# Side-chain substitutions in a minibinder against ClpS

The starting design is a helical minibinder of 92 residues, modelled against the ATP-dependent Clp protease adapter protein ClpS.

Target sequence: MVKEVPDQTPNNDEEGVITKEPPKSKKRKKPQKPGKFAVILHNDDYTPMEFVVYALQEVFNHPFDRAERIMLSVHKEGMGVAGIYRLEIAETKAYETAELAKENQYPLKITIEEIVE

Starting binder sequence: MSEKAKKMIEEIEKASAEGVEVHKRTKDKKEHMKAFKKMLKLVYKINSSEDLEYLKEIRKELKEKVKKKKGKEAMAIKAFLSNLKRRIEELQ

Computed backbone of the complex, before any changes:
């Protein structure tokens, strides 16, 4: 019999048998606070500053003067933080920005980074 | 449409076309910034105005003109439109 069936336990606890109870290891939970995530725009030589400011106003709801400051960070420092959100919203904003850039044939790179407080 | 509004619209169209074209023509960051500063000057002129009817006239005309623009120039004009919408809302 056995050979080596070893193991049985690949996630499929079927059975029974020795593995009738799933391990209870899921009770621990720390940390508790949901993470915050920055949506980051990266500089390139082909995406116009006017597009970046437009996206910051429309997708991220920044007034022009803030959109300008973020865009200047992208231009001068290579990247800028467009906004900080919980993951689901950050992913939506990054996706919307990427689609807008794609529709206009700009190679704007957008990434998401967790903020450790 | 007033002559003041007509002139501002022409300047906005010119700055929008230049901003897009500079990025197509060169990778020189000084030229990119120079073109962008022309947009900044116009945005700040718009934001210094309290003449609601003038601003509404500009926004109305640019919304129609942007429908006739293609691609990258339309996007630049949309940046002005986003700012105009917010400024008009502030004054109402």
């Amino acid at each position: 019999m056995v050979k080596e069936v070893p193991d049985q336990t690949p996630n499929n606890d079927e059975e029974g048998v020795i593995t009738k109870e799933p391990p209870k290891s899921k009770k621990r939970k720390k940390p508790q606070k949901p993470g915050k995530f920055a949506v980051i725009l990266h500089n390139d030589d082909y995406t116009p500053m006017e597009f970046v400011v437009y996206a910051l106003q429309e997708v991220f709801n920044h007034p022009f003067d803030r959109a300008e400051r973020i865009m200047l960070s992208v231009h001068k420092e290579g990247m800028g933080v467009a906004g900080i959100y919980r993951l689901e919203i950050a992913e939506t904003k990054a996706y919307e920005t990427a689609e807008l850039a794609k529709e206009n044939q700009y190679p704007l790179k957008i990434t998401i980074e967790e903020i450790v407080e | 449409m007033s002559e003041k509004a007509k002139k501002m619209i022409e300047e906005i169209e010119k700055a929008s076309a230049e901003g897009v074209e500079v990025h197509k023509r060169t990778k020189d960051k000084k030229e990119h910034m120079k073109a962008f500063k022309k947009m900044l000057k116009l945005v700040y002129k718009i934001n210094s105005s309290e003449d609601l009817e003038y601003l509404k006239e500009i926004r109305k005309e640019l919304k129609e003109k942007v429908k006739k623009k293609k691609g990258k120039e339309a996007m630049a004009i949309k940046a002005f439109l986003s700012n105009l919408k917010r400024r008009i809302e502030e004054l109402q």

Binder helices 2 and 4 make most of the contacts. From helix 2, Met33, Phe36 and Leu40 cover a largely nonpolar target surface that includes Met49, Val53, Phe64, Met71 and Leu72. Helix 4 runs along target Tyr54, Gln57 and Glu58.

All structures and binding outcomes here are computed, not measured. Each candidate alters the running best, initially the starting design.

## Met75Arg, Ser82Gly and Arg86Lys

Does the binder bind ClpS better with these substitutions?

Result: No, predicted binding is far worse, and no reliable pose emerges. Arginine brings charge where binder Met75 lies against target Phe51, Tyr54 and Asn104, while glycine removes the hydroxyl that bonds to target Glu58. Either could hurt, as could shortening binder Arg86 beside target Pro63.

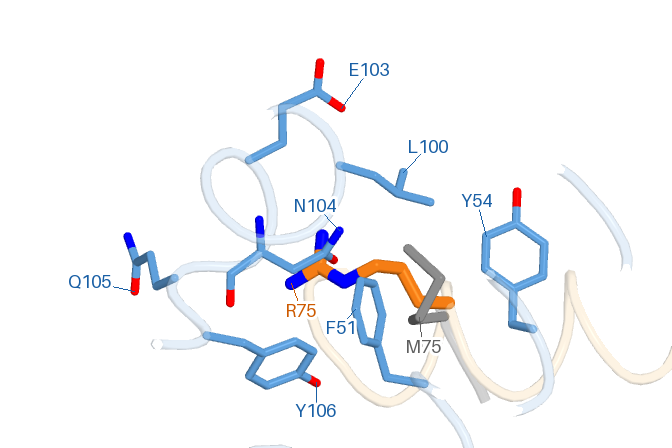
Met75Arg overlaid on the earlier pose near target Phe51, Tyr54 and Asn104, with the old side chain gray, the new one orange and target residues blue. Throughout, dashed lines are the polar contacts of just the one model drawn; the text goes by what most predictions agree on, which may be fewer bonds.

## Leu40His

Up, down or flat: binding after Leu40His?

Result: Flat, as predicted. In helix 2, leucine's packing against target Phe64 and Glu68 gives way to a histidine hydrogen bond with Glu68. Binder Phe36 now reaches Phe64, perhaps compensating, while binder Ala79 and Asn83 lose backbone hydrogen bonds to target Gln57. Leucine stays.

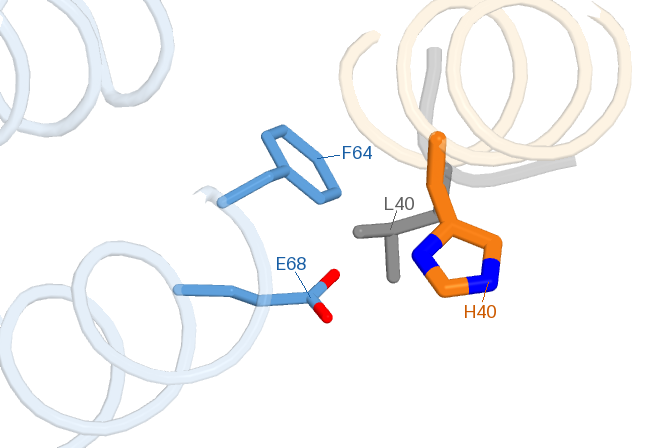
Leu40His with target Phe64 and Glu68.

## Met75Ile

Consider Met75Ile. Does it raise, lower or preserve binding?

Result: It greatly raises predicted binding. Isoleucine keeps methionine's contacts with target Phe51, Tyr54 and Asn104 and adds Glu50. Being branched and less flexible, it may fit this aromatic site more snugly. Binder Lys72 also gains target Pro48, and binder Arg86 bonds to the backbone of target Asn61. This becomes the running best.

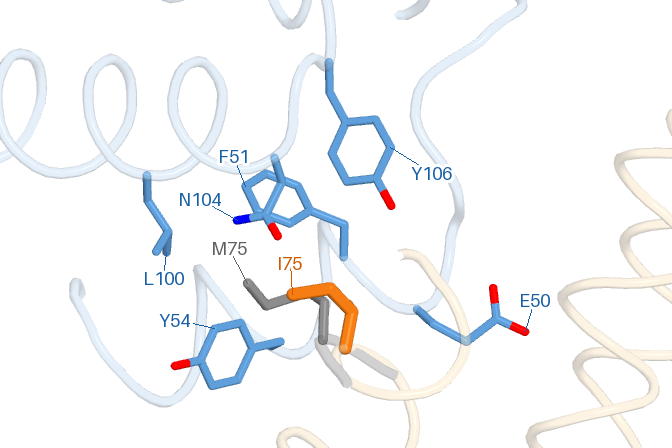
Met75Ile among target Glu50, Phe51, Tyr54 and Asn104.

## Ser82Thr

Is the binder improved by Ser82Thr?

Result: It appears not; predicted binding worsens sharply. In helix 4, threonine retains serine's contact with target Gln57 and hydrogen bond to Glu58, and also packs against Glu58. Neighbouring binder Asn83 loses its backbone bond to Gln57, but that loss is tolerated with Leu40His, so the contacts leave the drop unexplained.

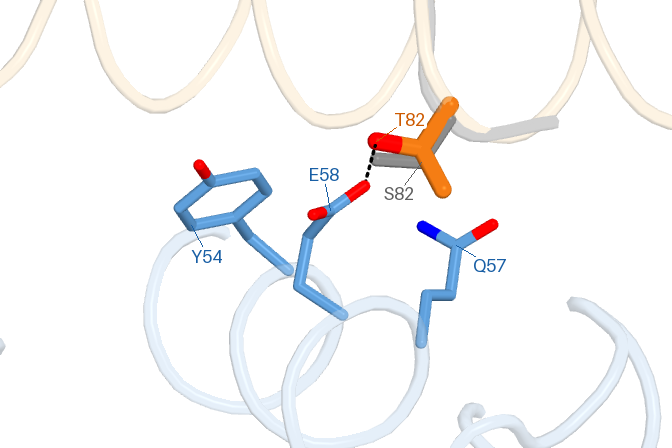
Ser82Thr beside target Tyr54, Gln57 and Glu58.

## Phe36Lys, Ile75Ser and Ala79Ile

Claim: this candidate binds better than the running best. Agree or disagree?

Result: Disagree; it is predicted to bind far worse, with no dependable pose. Lysine puts charge where binder Phe36 meets target Met49, Val53 and Met71. Serine offers target Phe51 little nonpolar surface, and isoleucine at 79 may crowd target Tyr54. Their separate costs are unknown.

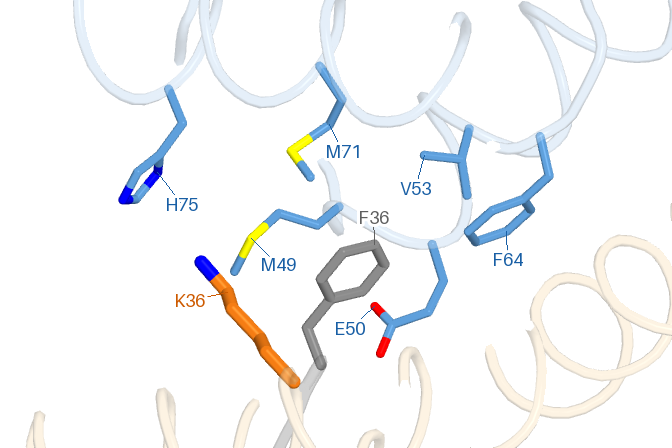
Phe36Lys overlaid on the earlier pose near target Met49, Val53 and Met71.

## Ile75Glu

Does the binder bind better with Ile75Glu?

Result: No, far worse in the model, which cannot place it confidently. Glutamate replaces a hydrocarbon that nestles against target Phe51 and Tyr54. Burying a carboxylate there, close to the like charge of target Glu50, is the likely penalty.

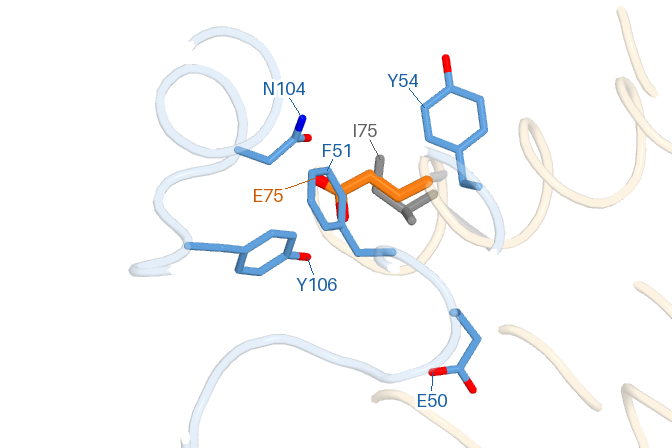
Ile75Glu overlaid on the earlier pose near target Glu50, Phe51 and Tyr54.

## His23Tyr, Lys78Ile and Arg86Leu

Up, down or flat: binding after these substitutions?

Result: Far down by prediction, and the pose becomes uncertain. In the running best, binder His23 rests on target Pro48 and binder Lys78 on target Tyr54. Leucine's side chain cannot make the hydrogen bonds that binder Arg86 forms with target Asn61, though any of the substitutions could be responsible.

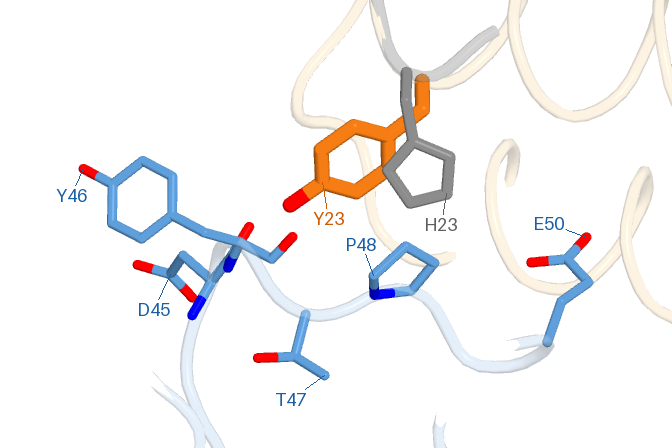
His23Tyr overlaid on the earlier pose near target Tyr46, Thr47 and Pro48.

## Phe36Tyr

Consider Phe36Tyr. Does it raise, lower or preserve binding?

Result: It lowers predicted binding substantially. The ring still touches target Met49, Glu50, Val53 and Met71 and now reaches Glu68, but the added hydroxyl gains no hydrogen bond to the target. An unpaired polar group probably suits this greasy site poorly. Binder Met33 also loses target His75, and binder Arg86 its bond to the target Asn61 backbone.

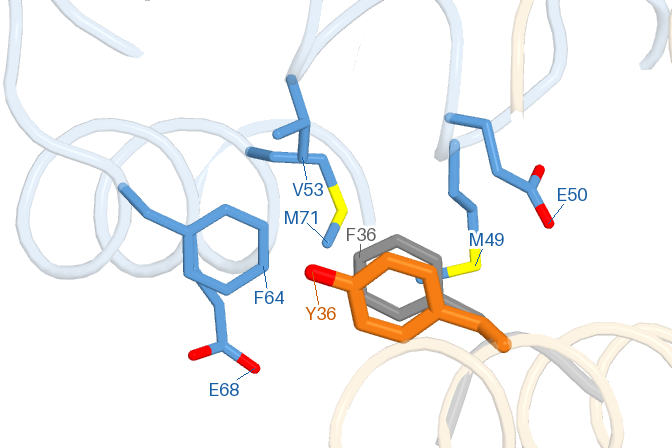
Phe36Tyr among target Met49, Val53, Glu68 and Met71.

## Gly71Ala, Ile75Phe and Arg86Gln

Is the binder improved by these substitutions?

Result: It appears not; predicted binding worsens. Phenylalanine keeps isoleucine's partners and adds target Tyr106, but glutamine gives up arginine's hydrogen bonds to target Asn61, retaining only Pro63. Binder loop position 71 merely grazes the target either way. The lost bonds or the bulkier ring may be the cause.

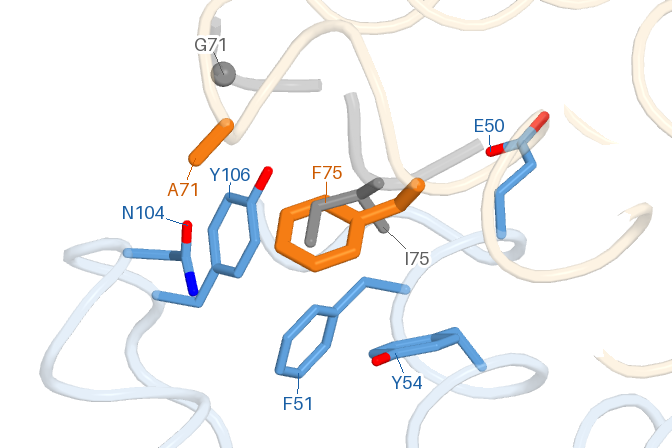
Ile75Phe and Gly71Ala near target Phe51, Tyr54, Asn104 and Tyr106.

## Lys27Ser

Claim: the Lys27Ser candidate binds better than the running best. Agree or disagree?

Result: Disagree; the prediction is about equal. Lysine in this binder loop leans on target Tyr46, whereas the short serine makes no lasting contact. Binder His23 loses target Pro48, and binder Lys72 trades target Tyr106 for a salt bridge with Glu50. The loop contact seems dispensable, but lysine stays.

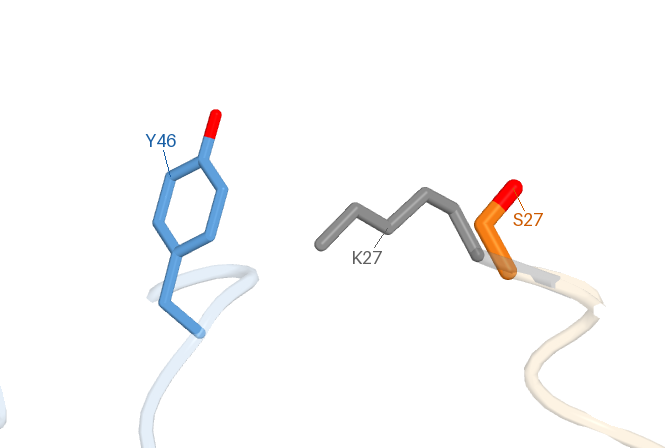
Lys27Ser beside target Tyr46.

## Phe36Glu, Ala76Leu and Ala79Gln

Does the binder bind better with these substitutions?

Result: No, predicted binding is far worse, and the pose shifts. Glutamate abandons phenylalanine's nonpolar site, bonding to the backbone of target Met49 but sitting near negatively charged Glu50. Leucine loses alanine's contact with Glu50, and glutamine keeps target Tyr54 but loses the bond to Gln57. Charge repulsion and crowding may both contribute.

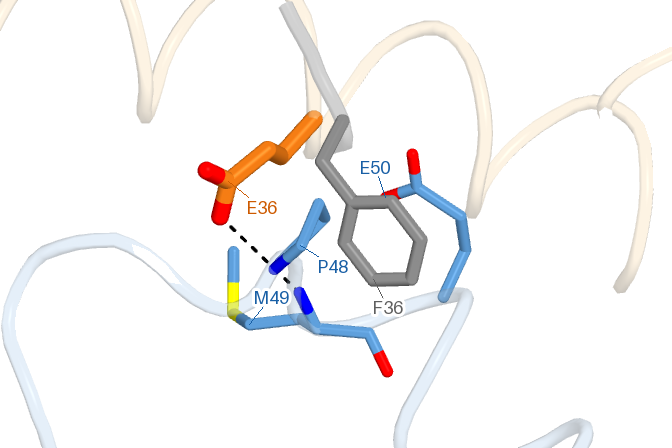
Phe36Glu near target Pro48, Met49 and Glu50, with the old binder overlaid on the new pose.

## Ser82Trp

Up, down or flat: binding after Ser82Trp?

Result: Steeply down in the prediction, with no trustworthy pose. Serine fits against target Gln57 and donates a hydrogen bond to Glu58. Tryptophan lacks that hydroxyl, and its large ring is probably hard to accommodate.

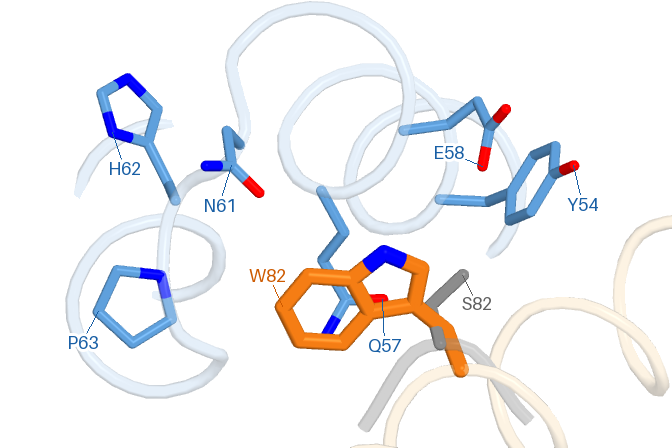
Ser82Trp near target Tyr54, Gln57 and Glu58.

## Met39Arg, Ile75Glu and Arg86Lys

Consider these substitutions together. Do they raise, lower or preserve binding?

Result: They greatly lower predicted binding, leaving the pose unresolved. Arginine replaces a methionine lying on target Glu50 and Phe64, and lysine replaces the arginine bonded to target Asn61. Ile75Glu has a similar effect alone, so little can be inferred about its companions.

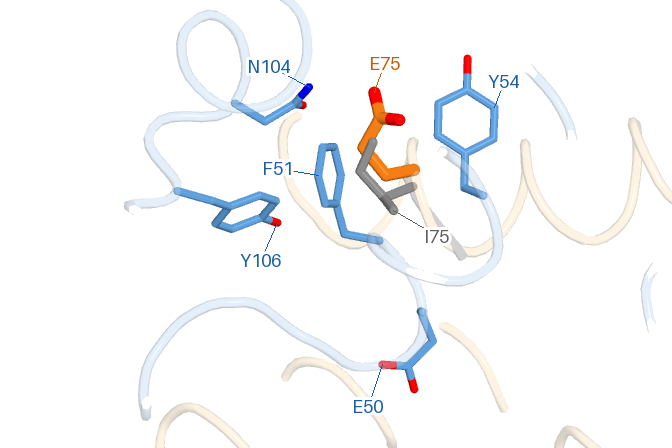
Ile75Glu overlaid on the earlier pose beside target Glu50, Phe51 and Tyr54.

## Ala79Met, Ser82Thr and Asn83Gln

Is the binder improved by these helix 4 substitutions?

Result: It appears not; predicted binding hardly changes. Methionine reaches target Glu50 and Val53 in place of alanine's Tyr54 and Gln57. Threonine keeps the bond to target Glu58, glutamine bonds to target Gln57, and binder Arg86 switches from the backbone of target Asn61 to those of Gln57 and His62. Ser82Thr is costly alone, so its neighbours apparently compensate. None is carried forward.

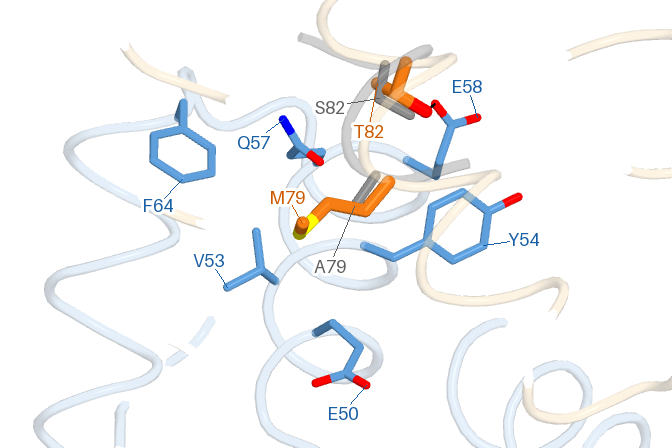
Ala79Met and Ser82Thr near target Glu50, Val53, Gln57 and Glu58.

## Met33Phe, Phe36Leu and Ile75Arg

Claim: this candidate binds better than the running best. Agree or disagree?

Result: Disagree; modelled binding is far worse, and no convincing pose appears. Phenylalanine adds rigid bulk where binder Met33 meets target Met49, Leu72 and His75. Leucine may underfill the site by target Val53 and Met71, and arginine brings charge against target Phe51. No single cause can be isolated.

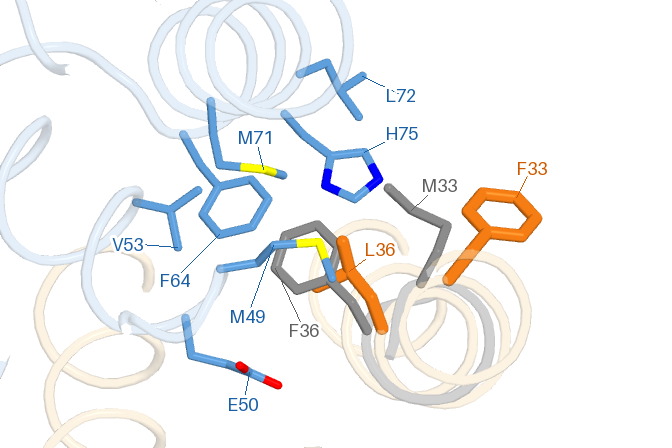
Phe36Leu and Met33Phe overlaid on the earlier pose near target Met49, Val53, Met71 and Leu72.

## Lys6Arg, His32Tyr and Lys72Gln

Does the binder bind better with these substitutions?

Result: Yes, predicted binding is better. Binder His32 only brushes target Met49, whereas the longer tyrosine packs against Met49 and Glu50 and hydrogen-bonds to both the Met49 backbone and Glu50. Glutamine keeps target Pro48, loses Tyr106 and also bonds to Glu50. Binder position 6 makes no steady contact either way. The new hydrogen bonds plausibly help, though no substitution is tested alone. All are carried forward.

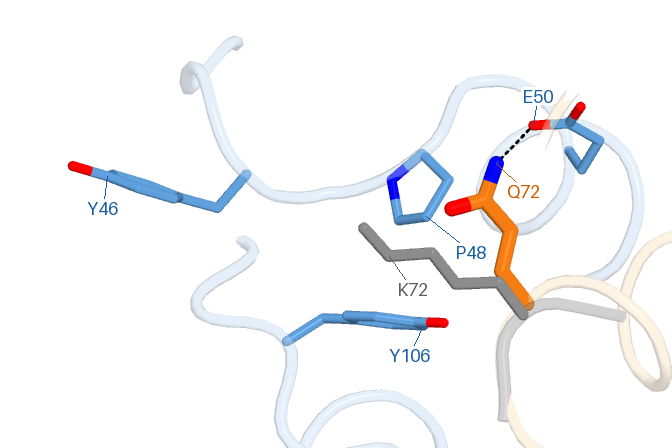
Lys72Gln near target Pro48, Glu50 and Tyr106.

## The overall best design

Final binder sequence: MSEKARKMIEEIEKASAEGVEVHKRTKDKKEYMKAFKKMLKLVYKINSSEDLEYLKEIRKELKEKVKKKKGQEAIAIKAFLSNLKRRIEELQ

This design carries Lys6Arg, His32Tyr, Lys72Gln and Met75Ile. It has a confidently modelled interface and is predicted to bind far better than the start.

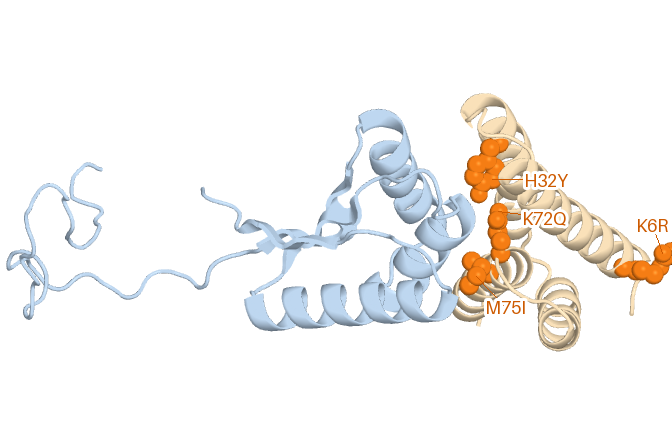
The final complex, with the target pale blue, the binder pale orange and side chains that differ from the start as orange spheres.

## What ClpS wants from a binder

The predictions favor two nonpolar anchors on the binder: phenylalanine at 36 against target Met49, Val53 and Met71, and isoleucine at 75 against target Phe51 and Tyr54. Around them, they favor neutral hydrogen-bond donors for target Glu50, supplied together by binder Tyr32 and Gln72, a small serine at 82 for target Glu58, and probably arginine at 86 for target Asn61. Binder positions 27 and 40 look more forgiving.

They argue against charge at either anchor, a hydroxyl on the ring at 36, and enlarging position 82 on its own. Touching more target residues is not enough; each side chain has to match the chemistry it meets.